# Substitutions in an antibody Fv directed at a HigA antitoxin

The binder covered a mostly helical surface of a HigA-family addiction module antidote protein from Pseudomonadota, where hydrophobic side chains lay beside acidic ones.

Target sequence: MTIERDELSSLVLEEDAGAEREDPITPGEILREDFMDPLGLSAAALARALGVPANRITALLKGERGVTADTALRLSRYFGTTPEFWMRLQSEYELRRARQTIAGEIERTVSPRVA

Starting Fv: VH: QVQLVQSGAEVKKPGSSVKVSCKASGGSISDILLSWVRQAPGQGLEWMGWILPRYVDINYAQKFQGRVIITADESSNTAYMELNSLKSEDTAVYYCAKTLRDEKKPSPIFPRGGLDIWGQGTMVTVSS VL: DIVLTQTPLSLPVSLGDQASISCRSSQSLLHSDRSSYLHWYLQKPGQSPKLLIYKTSNRASGVPDRFSGSGSGTDFTLKISRVEAEDLGVYFCSQQRVFMSGTFGAGTKLELK

Predicted structure:
């Protein structure tokens, strides 16, 4: 599916003005860059600390898996964030991705309800 | 351009609490990473904590954990910092400040460009 | 916590001099994107700090090009090519990581001889 870049959300449009970035940042990329890397945490070490299989963490970091409520609760407990932080990162990612992939079709096929 | 305007100076007794406000204009408080920083007379800058209101996320510096409460109210576009159990060593100018969004950073969630807009500061004096 | 050590703490100058201020971090500030998240501020008496340089070398809006920043990892430098009267005050370096509150250096006072 091809999405015109001008169909992106206002947040993504601001980031695109002078950038070469095409894909929205995943929650996994944020977990790696802003949490794990500064602390020197491996995926294996984090998985042990969270009490989850290692492949759950590695799939999250690769963007192959989203953040679930279960994962958000574990991450928030371990890092001292709120669980809402992780869930909102996930929801923002999903909306930005959907705008890039399916929003054009939705705009053509679904009309606003007039109250 | 976002601007930050803080509440006025306060004189407090030891053991009381203070709540300093920081009103944003030119942008929504929900779209910024807002920090609180204090400076005792003749001293350097001390980071107290930050709030990311859109994602309901807050961090407190270890020194202030348990005494500081940072909040934001979207309807008034205002952030607040409350410091409890005041002591004379809490006498300082308290600043709110927002983080510059790094245009080259891929993450729109966490601006990482330093504190580019500062409030004017609020002097809080704690004396008996 | 990450400790930022500034040197010198006081830097007497004549107008027109070149000035150089150092900030050293107790831990590397190098991020996975190859950037170092070290920032510089100027605070004049009675005023709020003002951002000068962010991410080691990027000038903030409205900052004259006589200010430049350099360094990587743990060692950072702010340079002023020709000091003007409006440049006098206290310079701070800072860092901030997402899930932690940031820290500031103790400051360097740039003052006339």
């Amino acid at each position: 599916m091809t999405i015109e870049r001008d169909e992106l959300s206002s947040l993504v449009l601001e980031e695109d003005a002078g950038a070469e970035r095409e894909d929205p940042i995943t929650p996994g990329e944020i977990l790696r860059e802003d949490f794990m890397d500064p602390l020197g945490l491996s995926a294996a070490a984090l998985a042990r600390a969270l009490g989850v299989p290692a492949n759950r963490i590695t799939a999250l970091l690769k963007g192959e898996r989203g953040v679930t409520a279960d994962t958000a609760l574990r991450l928030s407990r371990y890092f001292g964030t709120t669980p809402e932080f992780w869930m909102r990162l996930q929801s923002e990612y999903e909306l930005r991705r959907a705008r890039q992939t399916i929003a054009g079709e939705i705009e053509r096929t679904v009309s606003p309800r007039v109250a | 351009q976002v601007q930050l305007v803080q509440s006025g100076a306060e004189v407090k007794k030891p053991g009381s609490s203070v709540k300093v406000s920081c009103k944003a204009s030119g942008g929504s408080i929900s779209d910024i990473l807002l920090s609180w920083v204090r400076q005792a007379p003749g001293q350097g800058l001390e980071w107290m904590g930050w709030i990311l209101p859109r994602y309901v996320d807050i961090n407190y510096a270890q020194k202030f954990q348990g005494r500081v409460i940072i909040t934001a109210d979207e309807s008034s576009n205002t952030a607040y910092m409350e410091l409890n159990s005041l002591k004379s060593e809490d006498t300082a100018v308290y600043y709110c400040a927002k983080t510059l969004r790094d245009e080259k950073k891929p993450s729109p969630i966490f601006p990482r460009g330093g504190l580019d807009i500062w409030g004017q500061g609020t002097m809080v004096t704690v004396s008996s | 916590d990450i400790v930022l050590t500034q040197t010198p703490l006081s830097l007497p100058v004549s107008l027109g001099d070149q000035a150089s201020i150092s900030c050293r971090s107790s831990q590397s500030l190098l991020h996975s994107d190859r950037s170092s998240y070290l920032h510089w501020y100027l605070q004049k008496p009675g005023q709020s700090p003002k951002l000068l340089i962010y991410k080691t070398s990027n000038r903030a809006s409205g900052v004259p090009d006589r200010f430049s920043g350099s360094g990587s990892g743990t060692d950072f430098t702010l340079k002023i090519s020709r000091v003007e009267a409006e440049d006098l005050g206290v310079y701070f370096c800072s860092q901030q990581r997402v899930f932690m509150s940031g820290t500031f250096g103790a400051g360097t006072k740039l003052e006339l001889k």

All structures were predicted, and every reported effect rests on a computed assessment of the interface, not a measurement. HC and LC mark the binder's heavy and light chains, numbered sequentially rather than by an antibody scheme; unprefixed residues belong to the target.

## 1. HC Y55W and HC D57Q

Once HC Y55W and HC D57Q were introduced into CDR-H2, predicted binding tightened. The larger indole kept the tyrosine's contacts with F85, R88 and E92 and also reached L89. Whereas the aspartate had rested on F85, glutamine met T81 and hydrogen-bonded to the T82 backbone. Either substitution may have helped, and both entered the baseline.

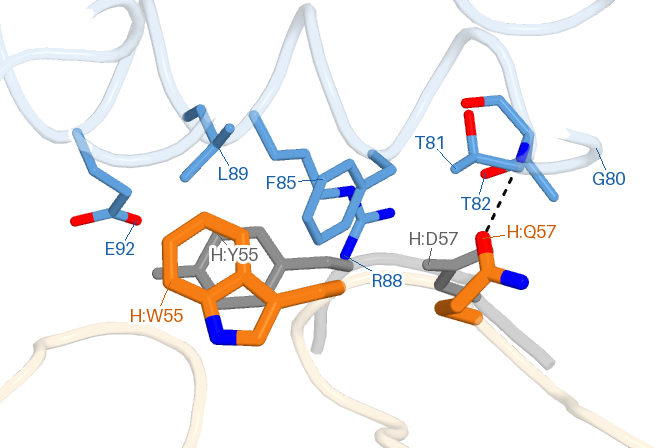
HC Y55W and HC D57Q near T81, T82, F85 and L89, with old side chains gray, new ones orange and target residues blue. Only one of the repeated predictions is pictured each time, with dashes for its possible hydrogen bonds; only those that persist from model to model count as bonds in the text.

## 2. HC V56L, HC F110I and LC H31L

Introducing HC V56L, HC F110I and LC H31L raised predicted affinity. In a shifted pose, HC L56 retained the E84 contact and backbone hydrogen bond to T82 but left R88. In CDR-H3, HC I110 exchanged F85 for D34. LC L31 settled on P38, a suitably nonpolar partner, whereas histidine had only grazed E33 and D34. All three were carried forward.

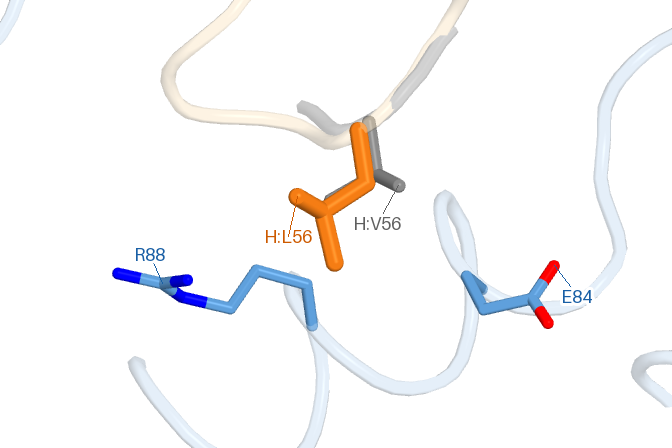
HC V56L beside E84 and R88, with the old binder overlaid on the new pose.

## 3. HC L56F, HC P106I and LC F99L

In the variant with HC L56F, HC P106I and LC F99L, predicted recognition was poorer. HC F56 added contact with R88, while HC position 106 still lacked a stable partner. LC L99 held F35 and T81 but lost F85, possibly leaving that aromatic patch less well covered. The baseline stood.

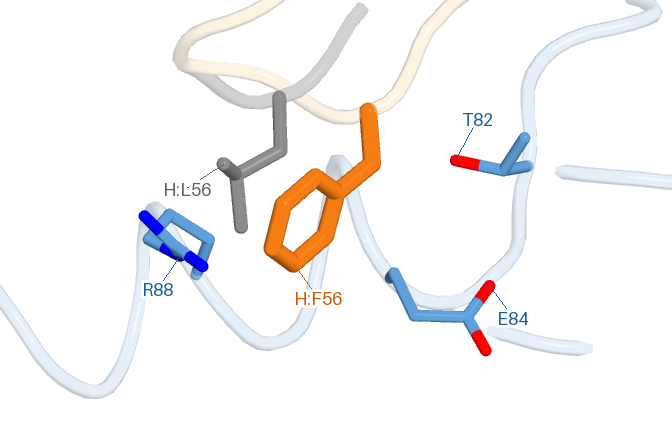
HC L56F with T82, E84 and R88.

## 4. HC Q57T and HC I110M

The model suggested that HC Q57T with HC I110M left affinity far lower, and neither was kept. The shorter threonine lost glutamine's T81 contact and hydrogen bonds to T82, probably for lack of reach. Methionine only brushed D34, against which isoleucine had rested.

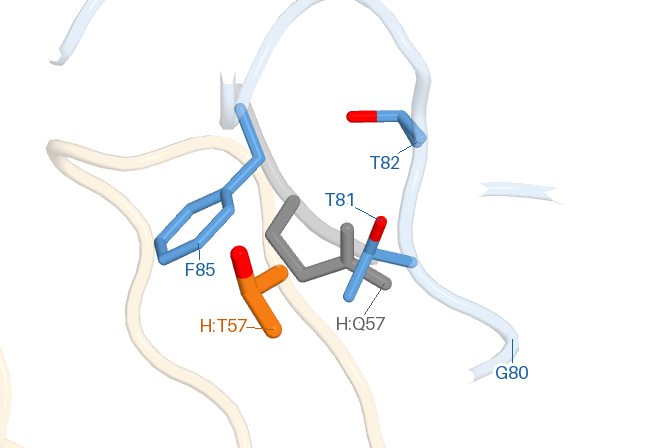
HC Q57T near G80, T81, T82 and F85.

## 5. HC P106I, HC I110L and LC S32A

With HC P106I, HC I110L and LC S32A, predicted binding moved upward. HC I106 reached E33, where proline had made no lasting contact, and HC L110 stayed against D34. LC A32 traded serine's interactions with D37 for a backbone-to-backbone hydrogen bond with P38. Their contributions were inseparable, and this design became the baseline.

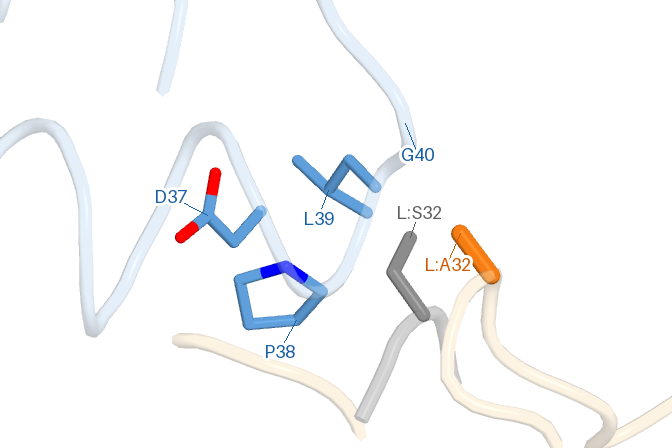
LC S32A beside D37, P38, L39 and G40.

## 6. HC P108N

Once HC P108N was introduced, the Fv was predicted to bind more tightly. Proline had touched I25, whereas asparagine had no steady partner. However, HC S107 now met I25, HC K105 met E33, and the HC I106 backbone hydrogen-bonded to E33. Removing proline's constraint may have let the loop settle better, outweighing losses that included the HC R112 salt bridge to D34. The substitution joined the baseline.

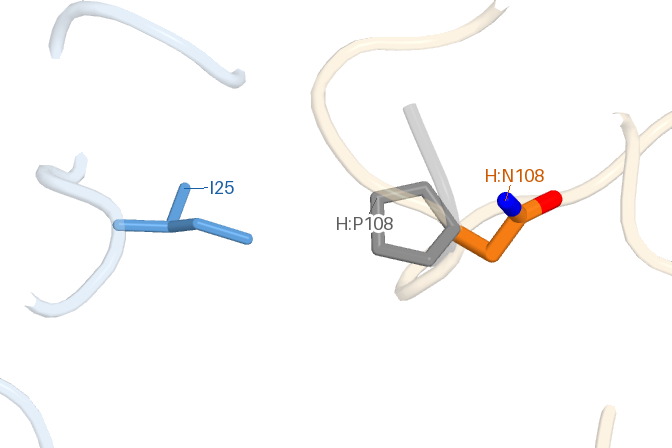
HC P108N and I25.

## 7. HC R54D, HC L110Q and LC V98I

Introducing HC R54D, HC L110Q and LC V98I sharply lowered predicted affinity. HC D54 lost arginine's backbone hydrogen bond to R88, and polar HC Q110 left D34 and F35. LC I98 moved from P38 and L39 to D34, F35 and F85. The binder adopted a different pose, obscuring individual effects, and the design was dropped.

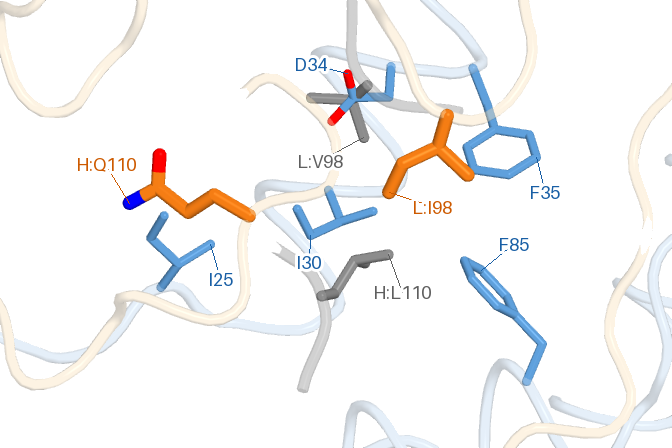
LC V98I and HC L110Q near I25, D34, F35 and F85, with the old binder overlaid on the new pose.

## 8. HC S107R, HC R112K and LC L31F

In the variant carrying HC S107R, HC R112K and LC L31F, modelled recognition was poorer. HC R107 and HC K112 gained salt bridges to E29 and D34 respectively, and LC F31 stayed on P38. These gains apparently did not offset losing the HC K105 bridge to D34 and the backbone hydrogen bonds from HC positions 106 and 107 to E33. None was retained.

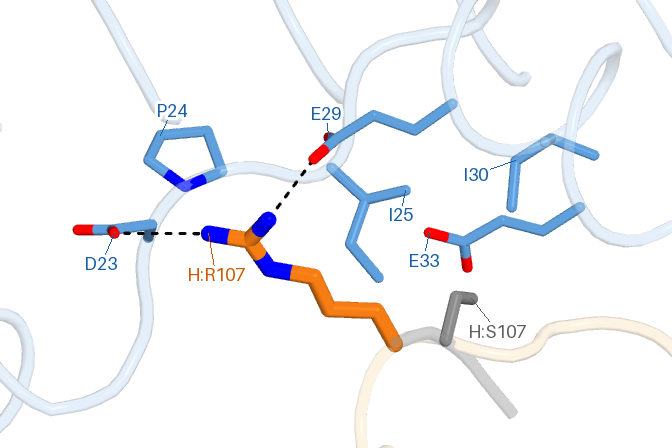
HC S107R near I25, E29 and E33.

## 9. HC W55E

The model suggested that HC W55E left affinity far below the baseline, which was kept. Tryptophan had spanned F85, R88, L89 and E92; glutamate held only F85. A smaller, negative side chain probably suited neither the hydrophobic patch nor nearby E92, consistent with the aromatic residues accommodated here earlier.

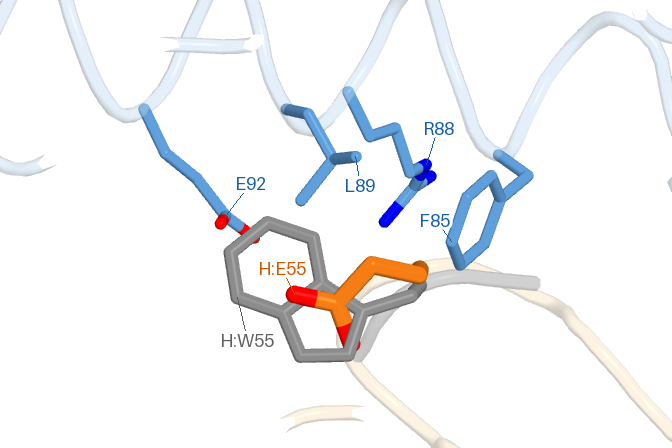
HC W55E with F85, R88, L89 and E92.

## 10. HC Q57T, LC A32V and LC D33K

With HC Q57T, LC A32V and LC D33K, predicted binding fell steeply. Threonine again forfeited the hydrogen bonds to T82. In a different pose, LC V32 bonded through its backbone to E33 instead of P38, and LC K33 left D37 and P38 for a salt bridge with E29. The baseline was unchanged.

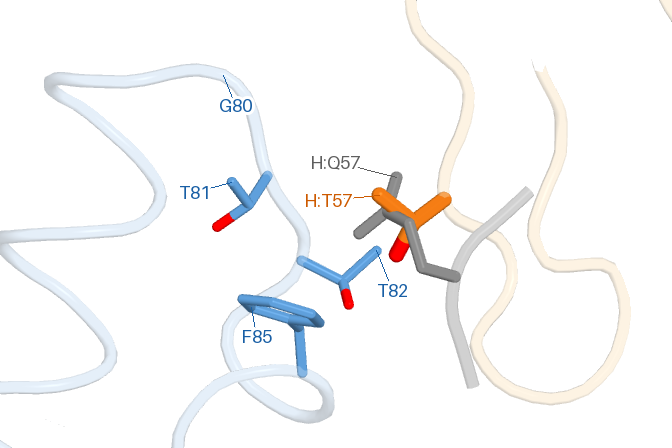
HC Q57T beside T81, T82 and F85.

## 11. HC L56D

Once HC L56D was introduced, predicted binding weakened. Aspartate preserved leucine's interactions with T82 and E84 and added a salt bridge to R88, but contacts elsewhere with I25, E33 and D37 lapsed. Repulsion from E84 or the cost of desolvating a charge may have contributed. Leucine was retained.

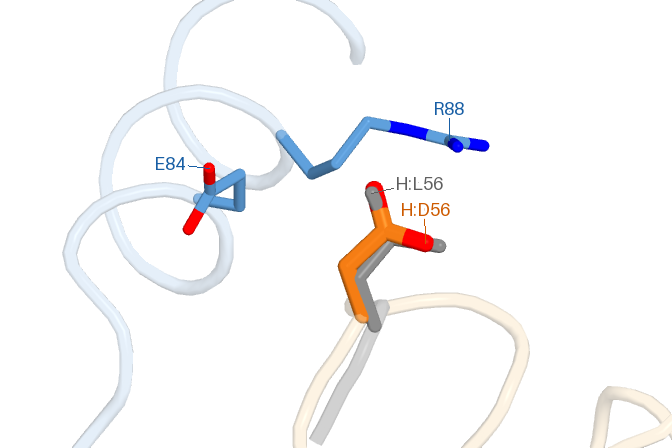
HC L56D with E84 and R88.

## 12. HC K105S and HC L110Y

Introducing HC K105S and HC L110Y greatly lowered predicted affinity. Serine gave up lysine's E33 contact and D34 salt bridge. Tyrosine left F35 for I30 and F85 and hydrogen-bonded to D34, while the loop's backbone bonds to E33 disappeared. Either lost charge or added bulk could have displaced the loop, and both substitutions were discarded.

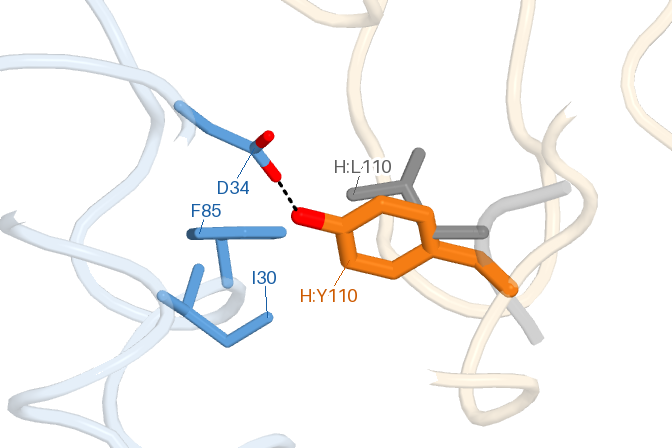
HC L110Y near I30, D34 and F85, with the old binder overlaid on the new pose.

## 13. HC S107Y

In the HC S107Y variant, predicted recognition was poorer. Tyrosine kept I25, reached I30 and hydrogen-bonded to R21, but HC positions 106 and 107 lost their backbone bonds to E33. The same loss had accompanied arginine here, suggesting that large side chains disturbed the loop's fit. Serine stayed.

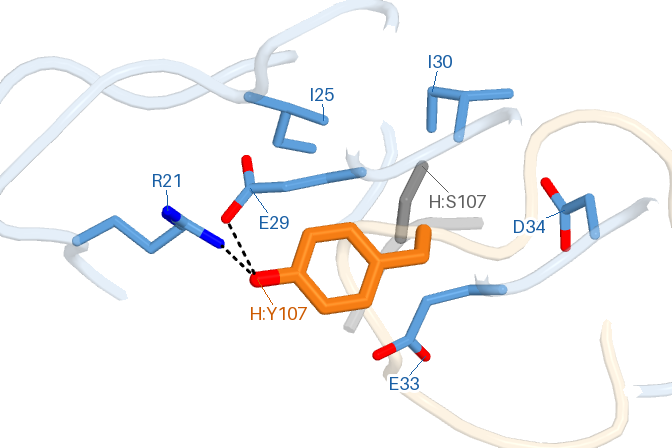
HC S107Y among R21, I25, I30 and E33.

## 14. HC L56M and HC L110M

The model suggested that HC L56M with HC L110M left affinity lower than before. HC M56 added R88 to leucine's contacts, HC M110 exchanged F35 for F85, and LC D33 lost D37. These contacts did not clearly explain the decline. Both leucines remained.

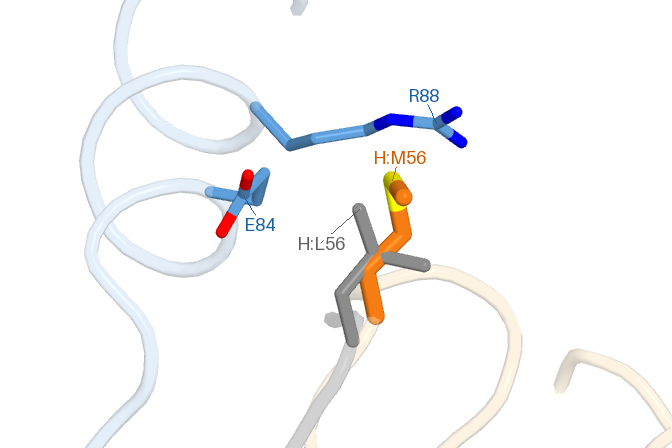
HC L56M beside E84 and R88.

## 15. HC I109T, HC L110I and LC A32V

With HC I109T, HC L110I and LC A32V, predicted binding dropped sharply. HC I109 had nestled against I30 and L89, whereas the more polar threonine only skimmed I25 and I30. HC I110 swapped F35 for F85, and LC V32 touched D37 but lost the backbone bond to P38. Poorer hydrophobic packing was one plausible cause, and the baseline stood.

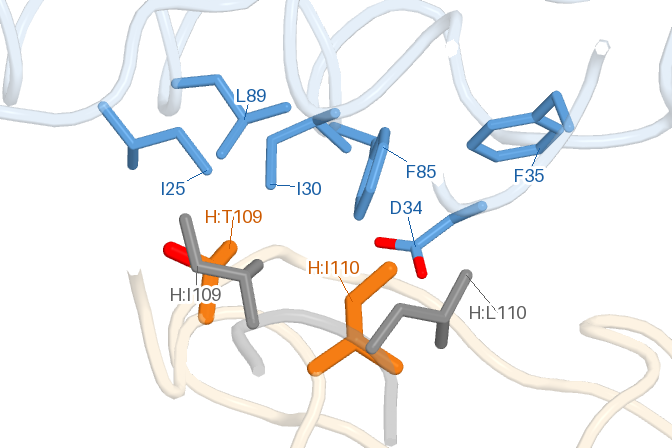
HC L110I and HC I109T near I30, D34, F35, F85 and L89.

## The best design and what the predictions favor

Design 6 was best overall, with a confidently modelled interface and far better predicted binding than the starting Fv. It carried HC substitutions Y55W, V56L, D57Q, P106I, P108N and F110L, and LC substitutions H31L and S32A.

Final Fv: VH: QVQLVQSGAEVKKPGSSVKVSCKASGGSISDILLSWVRQAPGQGLEWMGWILPRWLQINYAQKFQGRVIITADESSNTAYMELNSLKSEDTAVYYCAKTLRDEKKISNILPRGGLDIWGQGTMVTVSS VL: DIVLTQTPLSLPVSLGDQASISCRSSQSLLLADRSSYLHWYLQKPGQSPKLLIYKTSNRASGVPDRFSGSGSGTDFTLKISRVEAEDLGVYFCSQQRVFMSGTFGAGTKLELK

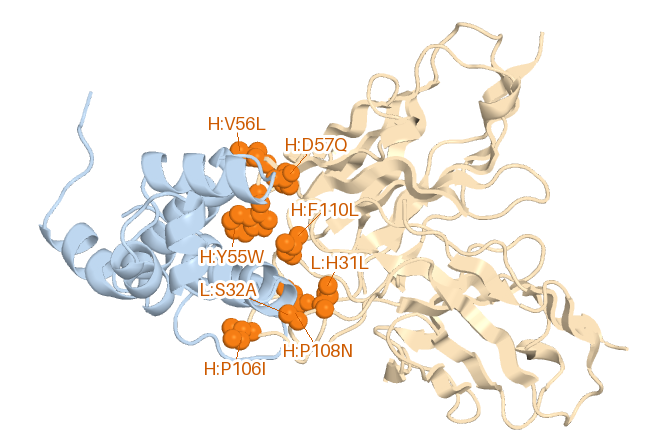
The final complex, with the target pale blue, the binder pale orange and side chains differing from the start as orange spheres.

In CDR-H2, the predictions favor a large aromatic at HC 55 over F85 and L89, leucine at HC 56, and glutamine at HC 57 to hydrogen-bond with T82. In CDR-H3, they favor lysine at HC 105 near D34, aliphatic residues at HC 106, 109 and 110, a small residue at HC 107, and asparagine over proline at HC 108. They also favor nonpolar side chains at LC 31, 32, 98 and 99 around F35, P38 and L39. Only the preferences at HC 55, 56, 107 and 108 were tested by single substitutions; the others are less certain.

The predictions disfavor acidic residues at HC 55 or 56, threonine at HC 57 or 109, and bulk at HC 107. They also argue against adding salt bridges at the expense of existing packing or the backbone hydrogen bonds to E33.